# An antibody Fv against bacterial acylphosphatase

## The starting design and how it sits

The target is a bacterial acylphosphatase, and the binder is an antibody Fv. Every structure here is a model, so each effect on binding should be read as computed, not measured.

Target sequence: MQRCFVRVSGKVQGVWYRASAKARAQELGLTGYVKNLEDGQVALVLQGAEPAVAQMLDWCAQGPEQAKVDRVFVDDDWGDEIFLDFSVED

Starting design: VH: QVQLVQSGAEVKKPGASVKVSCKASGYTSTYGNMNWMRQAPGQGLEWMGWIYLEDGEATYADKFQGRVTFTLDTSISTAYMELSRLRSDDTAVYYCARLDDSGEIPREYWGQGTLVTVSS VL: DVVMTQSPLSLPVTLGQPASISCRSSQSPADPPGVTLVHWYLQKPGQSPQLLIYLVSNRASGVPDRFSGSGSGTDFTLKISRVEAEDVGVYYCMQINQTPFTFGQGTKLEIK

Folding the sequences together gives this model.
Amino acid sequence: MQRCFVRVSGKVQGVWYRASAKARAQELGLTGYVKNLEDGQVALVLQGAEPAVAQMLDWCAQGPEQAKVDRVFVDDDWGDEIFLDFSVED
Amino acid sequence: QVQLVQSGAEVKKPGASVKVSCKASGYTSTYGNMNWMRQAPGQGLEWMGWIYLEDGEATYADKFQGRVTFTLDTSISTAYMELSRLRSDDTAVYYCARLDDSGEIPREYWGQGTLVTVSS
Amino acid sequence: DVVMTQSPLSLPVTLGQPASISCRSSQSPADPPGVTLVHWYLQKPGQSPQLLIYLVSNRASGVPDRFSGSGSGTDFTLKISRVEAEDVGVYYCMQINQTPFTFGQGTKLEIK
Repeated sequence: MQRCFVRVSGKVQGVWYRASAKARAQELGLTGYVKNLEDGQVALVLQGAEPAVAQMLDWCAQGPEQAKVDRVFVDDDWGDEIFLDFSVED
Repeated sequence: QVQLVQSGAEVKKPGASVKVSCKASGYTSTYGNMNWMRQAPGQGLEWMGWIYLEDGEATYADKFQGRVTFTLDTSISTAYMELSRLRSDDTAVYYCARLDDSGEIPREYWGQGTLVTVSS
Repeated sequence: DVVMTQSPLSLPVTLGQPASISCRSSQSPADPPGVTLVHWYLQKPGQSPQLLIYLVSNRASGVPDRFSGSGSGTDFTLKISRVEAEDVGVYYCMQINQTPFTFGQGTKLEIK
């Protein structure tokens, strides 16, 4: 079981990043959330099997077609909260 | 509450230009896109393009490329659409809109529309 | 460009009866492996368009449960289980997967 916090910078808000991230995470069996940050970044919490988290991180660097991702920051030492689903948050 | 208020109706001659404004109030985010659509009388909706609010980078539908320009004045929270070399078939109601992209409880905001009439 | 084709273009319906509107896209409006980026809008007479159904099948806030959306691949359907007078207007499907974003031609729903 891997848990990480992810921040994504670039043109990532207003381009369906959050909706696409939810769909991809659910396909991979991951739990956690995705949200827009006030500074224009997108934050994710990813919780699940190590191979699934790795695939999700690869996707985060690409994003949906209209996104332009500049950088992905990952913190593998994030919290101990357990998530039962994957949600889009405000 | 976010509200988009557009400039008033315009009557133009063929060959002229028109500049439609779209002022946001109650709006706090500088990220995402302002979309522009138009609708000719009795016809369907047509997407013209969008402008990214942070950096002002615009994308135009090919049909309008070269005739339309989107700009921003962030000091007054206003987006602009300028359409040049007007033709009679540019007669339409023009809309600005913030389209939601969350995939959860969506919040879309549309301006009230601006009628532009092009006639000789 | 992705072409969205609606059927029918004119839809006279008796109050209380069901209505169904079809929308077909010329290519898949899904962002792989993601969401299907198809919305439905209602434009009531004299008003701006308003979001009715988002991402194929989800009702927007305040939309009654008599409205439902469905579909997959390139075929999408909006259904109204019992048409009411307030449902009069023009319905548009829209794809927002690829620029230029495109609308169907519109379906005018009328009571008769």

Binder residues carry H: for the heavy chain or L: for the light chain, and target residues have no prefix. Numbering runs sequentially along each chain and follows no antibody scheme.

The Fv sits over the target loop from Lys11 to Trp16. CDR-H3 meets the backbone of this loop and nearby Arg18, while CDR-H1 rests against Gln13, Asp39 and Gly40. In CDR-H2, H:Asp55 and H:Glu57 form salt bridges with Lys11. Light-chain side chains gather around Trp16, and CDR-L1 extends along the helix that carries Ser20, Ala23, Arg24 and Glu27. Each variant is compared with the reference, meaning the best design so far, which is initially this one.

## CDR-H3 and the loop around Trp16

The first variant has leucine in place of H:Asp101. The aspartate hydrogen-bonds to the backbone of Gly14, Val15 and Trp16, lies against Gly14 and Trp16, and forms a salt bridge with Arg18. The variant is predicted to bind more weakly, and it yields no reliable pose. Leucine is similar in size but has neither a charge nor a side-chain hydrogen-bond acceptor, which probably accounts for the loss.

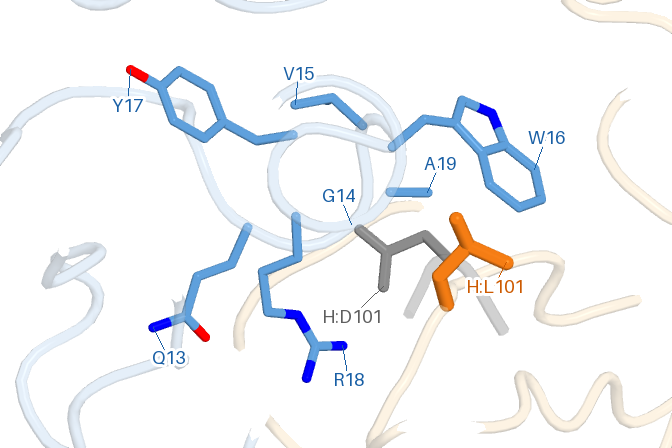
Leucine (orange) in place of H:Asp101 (gray), with target residues Gln13 through Ala19 in blue. The close-ups each come from a single predicted structure, whose polar contacts are dashed; the text counts only contacts that most of the models share.

Glutamine in place of H:Asp101 offers a neutral amide to the same backbone and to Arg18. This change is predicted to be harmful, and the binder's placement is uncertain. Polarity alone seems insufficient, perhaps because glutamine is longer and cannot balance the arginine's charge.

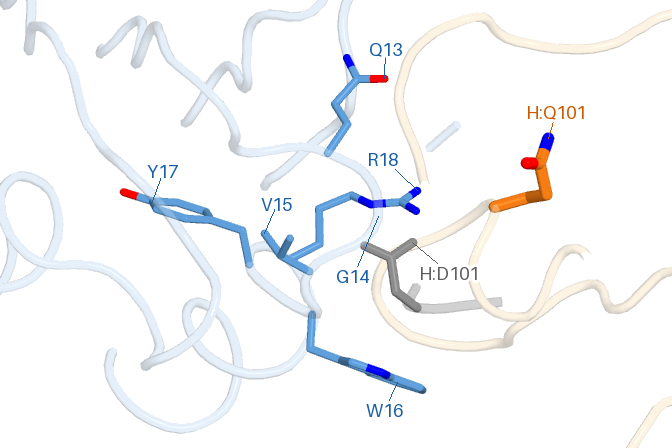
Glutamine in place of H:Asp101, laid onto the reference pose beside Gln13 through Arg18.

Next door, asparagine goes in place of H:Asp100, which only grazes Trp16. Binding is predicted to be weaker, with no dependable pose to inspect. So faint a contact does not explain the result, though the aspartate might help hold CDR-H3 in shape.

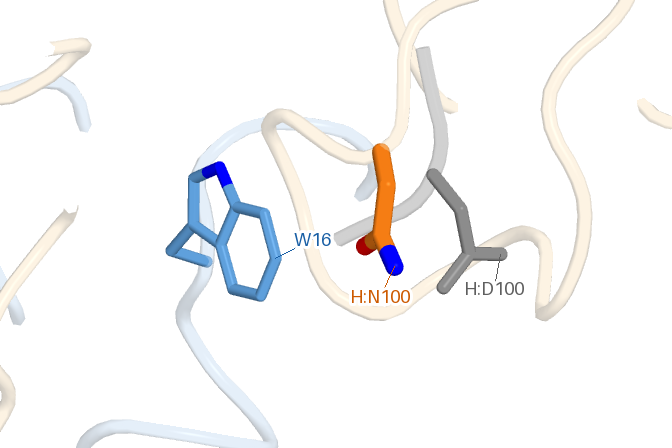
Asparagine in place of H:Asp100, laid onto the reference pose near Trp16.

Tyrosine in place of H:Asp100 puts an aromatic ring at that same marginal contact with Trp16. This variant is also predicted to bind more weakly and cannot be placed with confidence. Since both a close mimic and a large ring fall short, the carboxylate itself may matter to the loop.

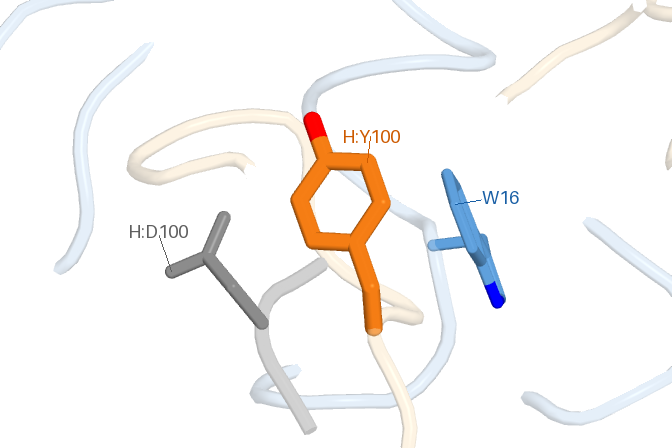
Tyrosine in place of H:Asp100, shown with Trp16.

Isoleucine in place of H:Asp101 sets a branched hydrocarbon where the aspartate meets the loop backbone and Arg18. The change is predicted to be harmful. No trustworthy pose emerges, but as with leucine, the target's backbone NH groups would probably be left without a partner.

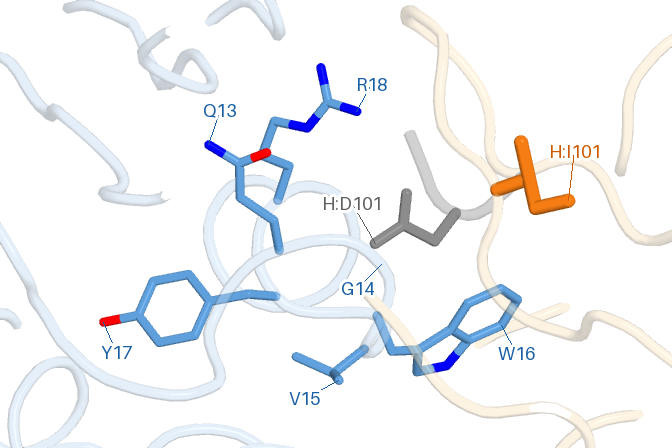
Isoleucine in place of H:Asp101, beside Gln13 through Arg18.

Serine in place of H:Asp101 presents a small hydroxyl to those same partners. The variant is predicted to bind more weakly, and its pose is unresolved. Serine is unlikely to crowd the site, so the missing charge and shorter reach are the more plausible causes.

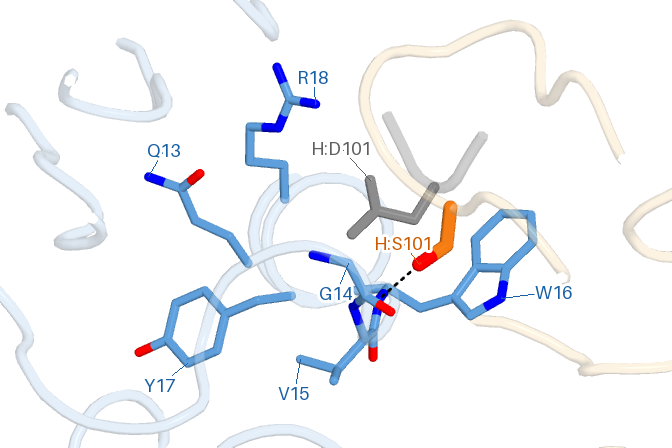
Serine in place of H:Asp101, with the target segment from Gln13 to Arg18.

## CDR-L1 and CDR-H3 along the helices and loops

Phenylalanine goes in place of L:Asp31, a CDR-L1 residue that hydrogen-bonds to Ser20 and touches Pro64. The change is predicted to be harmless but brings no gain, so it is not kept. The ring lies against Gly63 and Pro64, and this packing may roughly repay the lost hydrogen bond.

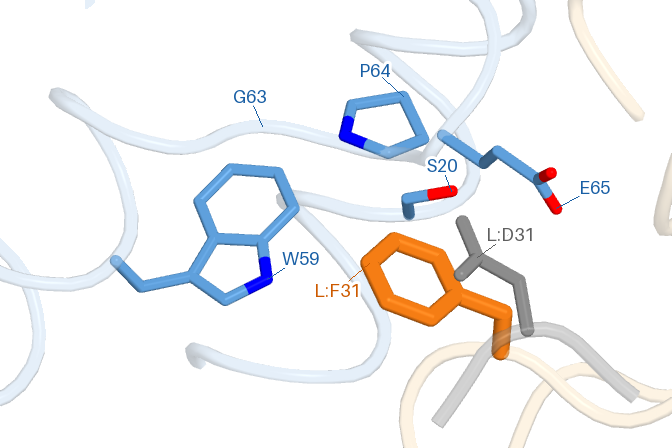
Phenylalanine in place of L:Asp31, near Ser20, Trp59, Gly63 and Pro64.

Tryptophan in place of H:Asp101 brings the largest side chain to the site formed by Gly14, Val15, Trp16 and Arg18. This variant is predicted to bind far more weakly. There is no credible pose, but the size of the drop suggests that crowding adds to the cost of removing the carboxylate.

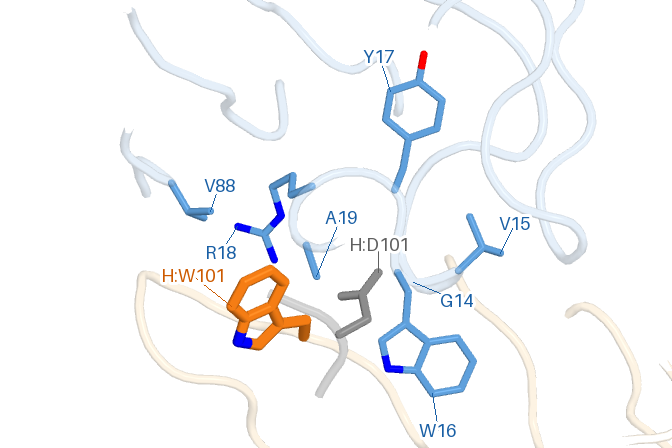
Tryptophan in place of H:Asp101, with Gly14 through Ala19 and Val88.

Further along CDR-H3, valine goes in place of H:Glu104, which forms a salt bridge with Lys22 and leans on Val88. Predicted binding is about the same, and the starting design remains the reference. Valine keeps the Val88 contact and gives up the salt bridge. That charge pair apparently adds little, as is common when water competes for both partners.

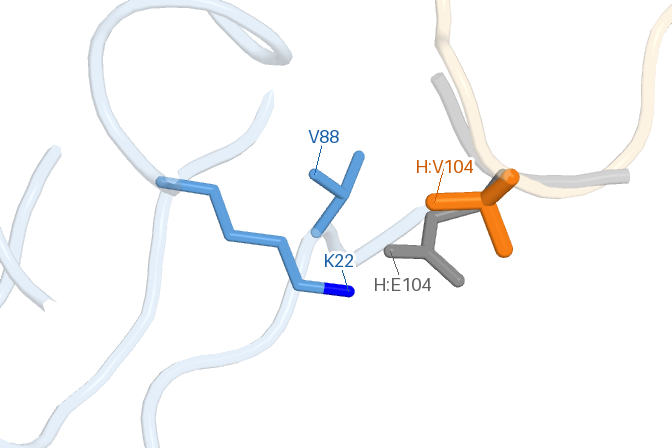
Valine in place of H:Glu104, beside Lys22 and Val88.

In CDR-L1, glutamine goes in place of L:Pro33, which rests on the helix residues Arg24 and Glu27. The variant is predicted to bind far more tightly and becomes the reference. L:Gln33 lies against Arg24 and Trp59, and its backbone hydrogen-bonds to Arg24. Removing proline frees the backbone and restores an NH group, which may let the loop fit the helices better.

The whole pose also shifts. H:Gly32 gains a backbone hydrogen bond with Gln13, H:Asn33 bonds to Gln66, and H:Leu99 meets Trp16. Meanwhile, H:Asp101 loses its packing against Gly14 and Trp16, and H:Glu104 parts from Lys22. The benefit may therefore be spread across the interface.

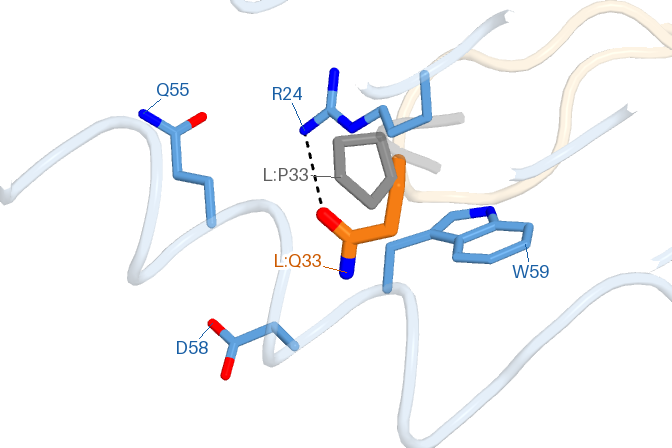
Glutamine in place of L:Pro33, with the earlier binder laid onto the new pose near Arg24, Gln55, Asp58 and Trp59.

## The heavy chain around Gln13 and Gly14

With L:Gln33 carried forward, tryptophan again goes in place of H:Asp101. In the shifted pose, the aspartate bonds to the Gly14 backbone and holds Arg18 through a salt bridge, packing and a backbone hydrogen bond. The change is predicted to be very harmful and leaves no reliable pose. Neither arrangement of the interface seems to accommodate a bulky, uncharged ring here.

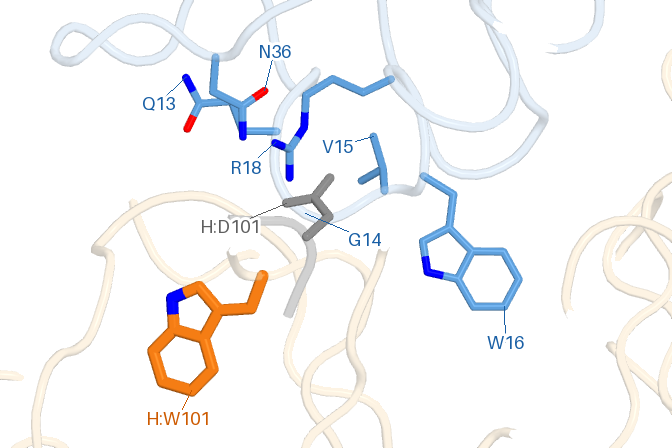
Tryptophan in place of H:Asp101, near Gln13 through Trp16, Arg18 and Asn36.

Proline in place of H:Gly32 alters the CDR-H1 residue that bonds backbone to backbone with Gln13. Far weaker binding is predicted, and the complex has no well-defined arrangement. Proline lacks a backbone NH and cannot adopt many of glycine's conformations, so it probably disrupts that bond or the loop's shape.

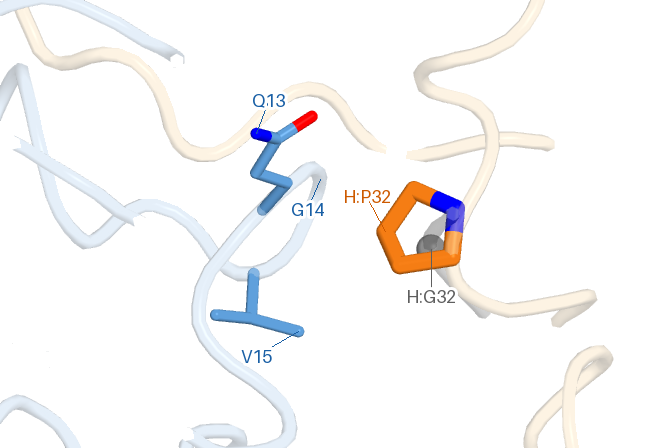
Proline in place of H:Gly32, laid onto the reference pose beside Gln13, Gly14 and Val15.

Alanine in place of H:Tyr31 removes a ring that covers Gln13, Asp39 and Gly40. The variant is predicted to bind more weakly. Alanine reaches only Gln13. Farther away, H:Asp101 stops packing against Arg18, and L:Gln33 loses its backbone bond to Arg24. By spanning two parts of the target, the tyrosine may steady the whole Fv.

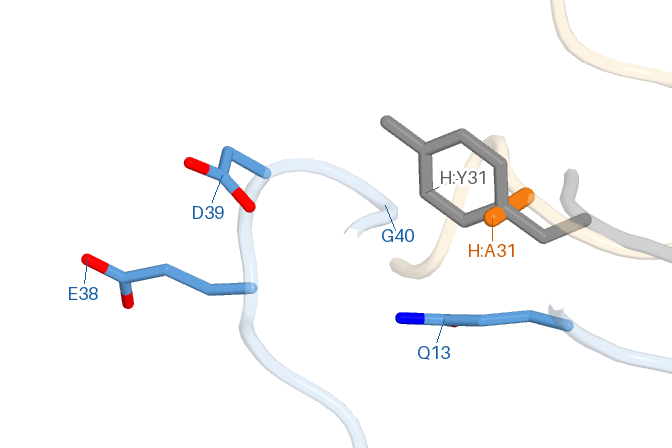
Alanine in place of H:Tyr31, with Gln13, Glu38, Asp39 and Gly40.

## The light chain around Trp16, Pro64 and Glu65

In CDR-L3, arginine goes in place of L:Thr99, which touches Glu65. The change is predicted to be harmless but no improvement, and threonine stays. Despite its opposite charge, arginine makes no lasting contact with Glu65 or any other target residue. H:Asp101 also loses its Gly14 hydrogen bond and its packing against Arg18. The contacts do not explain why these losses leave the outcome level.

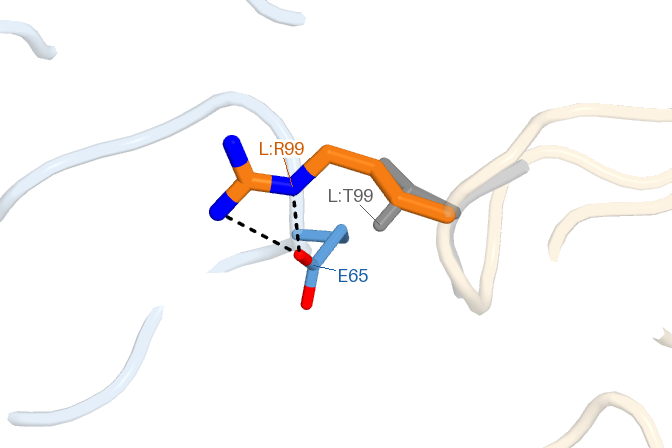
Arginine in place of L:Thr99, shown with Glu65.

Phenylalanine goes in place of L:His39, which sits at the end of CDR-L1 against Trp16. This variant is predicted to bind far more tightly and takes over as the reference. The new ring still meets Trp16. Across the interface, H:Leu99 and H:Asp101 now pack against Gly14, and the H:Asp101 backbone bonds to Asn36, although that residue's packing against Arg18 is lost. A nonpolar ring probably suits the target's indole better than histidine, whose nitrogens are costly to bury without partners.

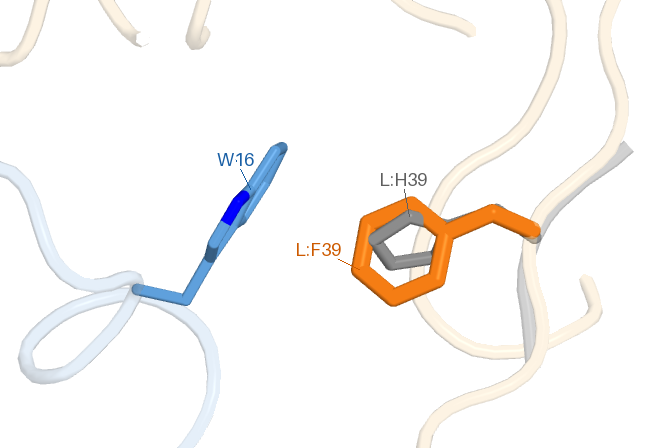
Phenylalanine in place of L:His39, beside Trp16.

Valine in place of L:Tyr54 shortens a framework side chain that contacts Trp16 and Ala19. The variant is predicted to bind about as tightly as the reference, so tyrosine is retained. Valine touches Trp16 but not Ala19, while H:Asn35 gains a hydrogen bond to Gln66 and H:Pro106 leaves Trp16. A smaller hydrophobic group appears adequate here, or the gains and losses may cancel.

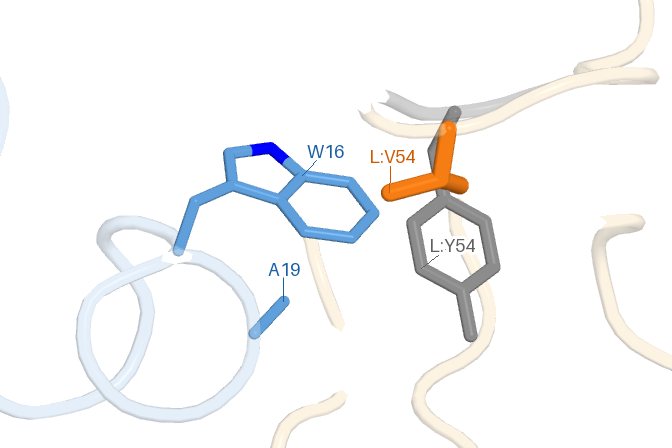
Valine in place of L:Tyr54, with Trp16 and Ala19.

Tyrosine goes in place of L:Leu37, a CDR-L1 residue that in the current reference rests on Pro64. The change is predicted to be helpful and is carried forward. Tyrosine contacts both Ser20 and Pro64. Elsewhere, H:Asn35 bonds to Gln66 and H:Glu108 meets Trp16, while packing is lost between H:Glu104 and Asp90 and between L:Val35 and Ser20. Aromatic rings pair well with proline, and the longer side chain probably fills the space between helix and loop more fully.

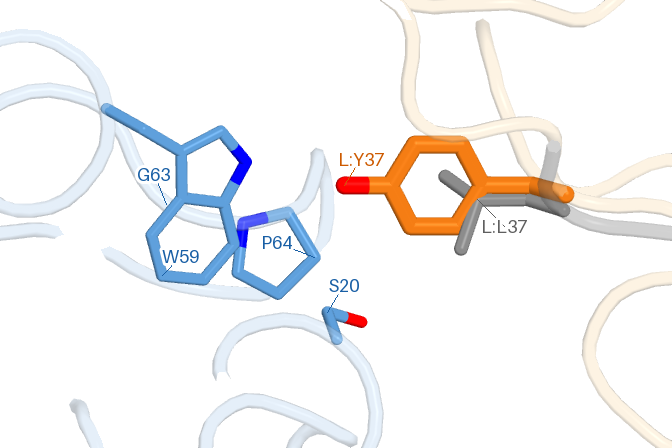
Tyrosine in place of L:Leu37, near Ser20, Trp59, Gly63 and Pro64.

## The whole interface

The best design combines glutamine in place of L:Pro33, tyrosine in place of L:Leu37 and phenylalanine in place of L:His39, all in CDR-L1. It is predicted to bind far more tightly than the starting design, and its interface is modeled with confidence.

Final design: VH: QVQLVQSGAEVKKPGASVKVSCKASGYTSTYGNMNWMRQAPGQGLEWMGWIYLEDGEATYADKFQGRVTFTLDTSISTAYMELSRLRSDDTAVYYCARLDDSGEIPREYWGQGTLVTVSS VL: DVVMTQSPLSLPVTLGQPASISCRSSQSPADPQGVTYVFWYLQKPGQSPQLLIYLVSNRASGVPDRFSGSGSGTDFTLKISRVEAEDVGVYYCMQINQTPFTFGQGTKLEIK

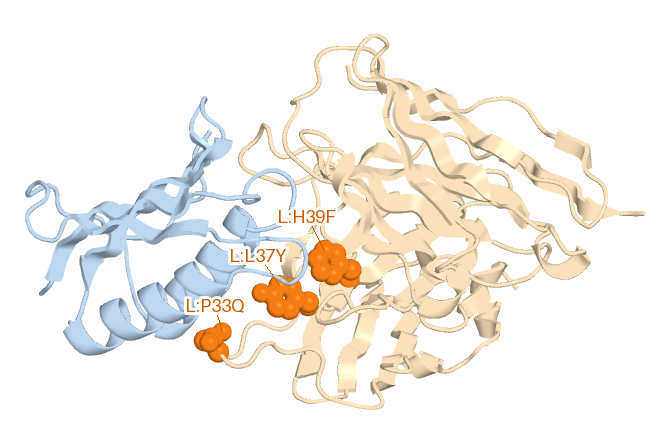
The final complex, with the target in pale blue, the binder in pale orange and the side chains that differ from the start as orange spheres.

On the heavy chain, the predictions favor a precise fit to the Gln13 to Arg18 segment. That means aspartate at H:101 for the Gly14 backbone and Arg18, glycine at H:32 for the backbone bond with Gln13, and tyrosine at H:31 to reach across to Asp39 and Gly40. Aspartate is also preferred at H:100, despite little direct contact. The changes to avoid are neutral replacements for either aspartate, especially tryptophan at H:101, along with proline at H:32 and trimming H:31 to alanine.

On the light chain, the predictions favor a nonpolar aromatic ring at L:39 against Trp16, tyrosine at L:37 between Ser20 and Pro64, and glutamine over proline at L:33 beside Arg24 and Trp59. Positions L:31, L:54, L:99 and H:104 each tolerate the one change tried, and placing an opposite charge near Lys22 or Glu65 shows no clear benefit. Overall, the modeled target prefers hydrophobic packing around Trp16, a short carboxylate by the Gly14 backbone and Arg18, and a CDR-L1 that lies closely along its helices.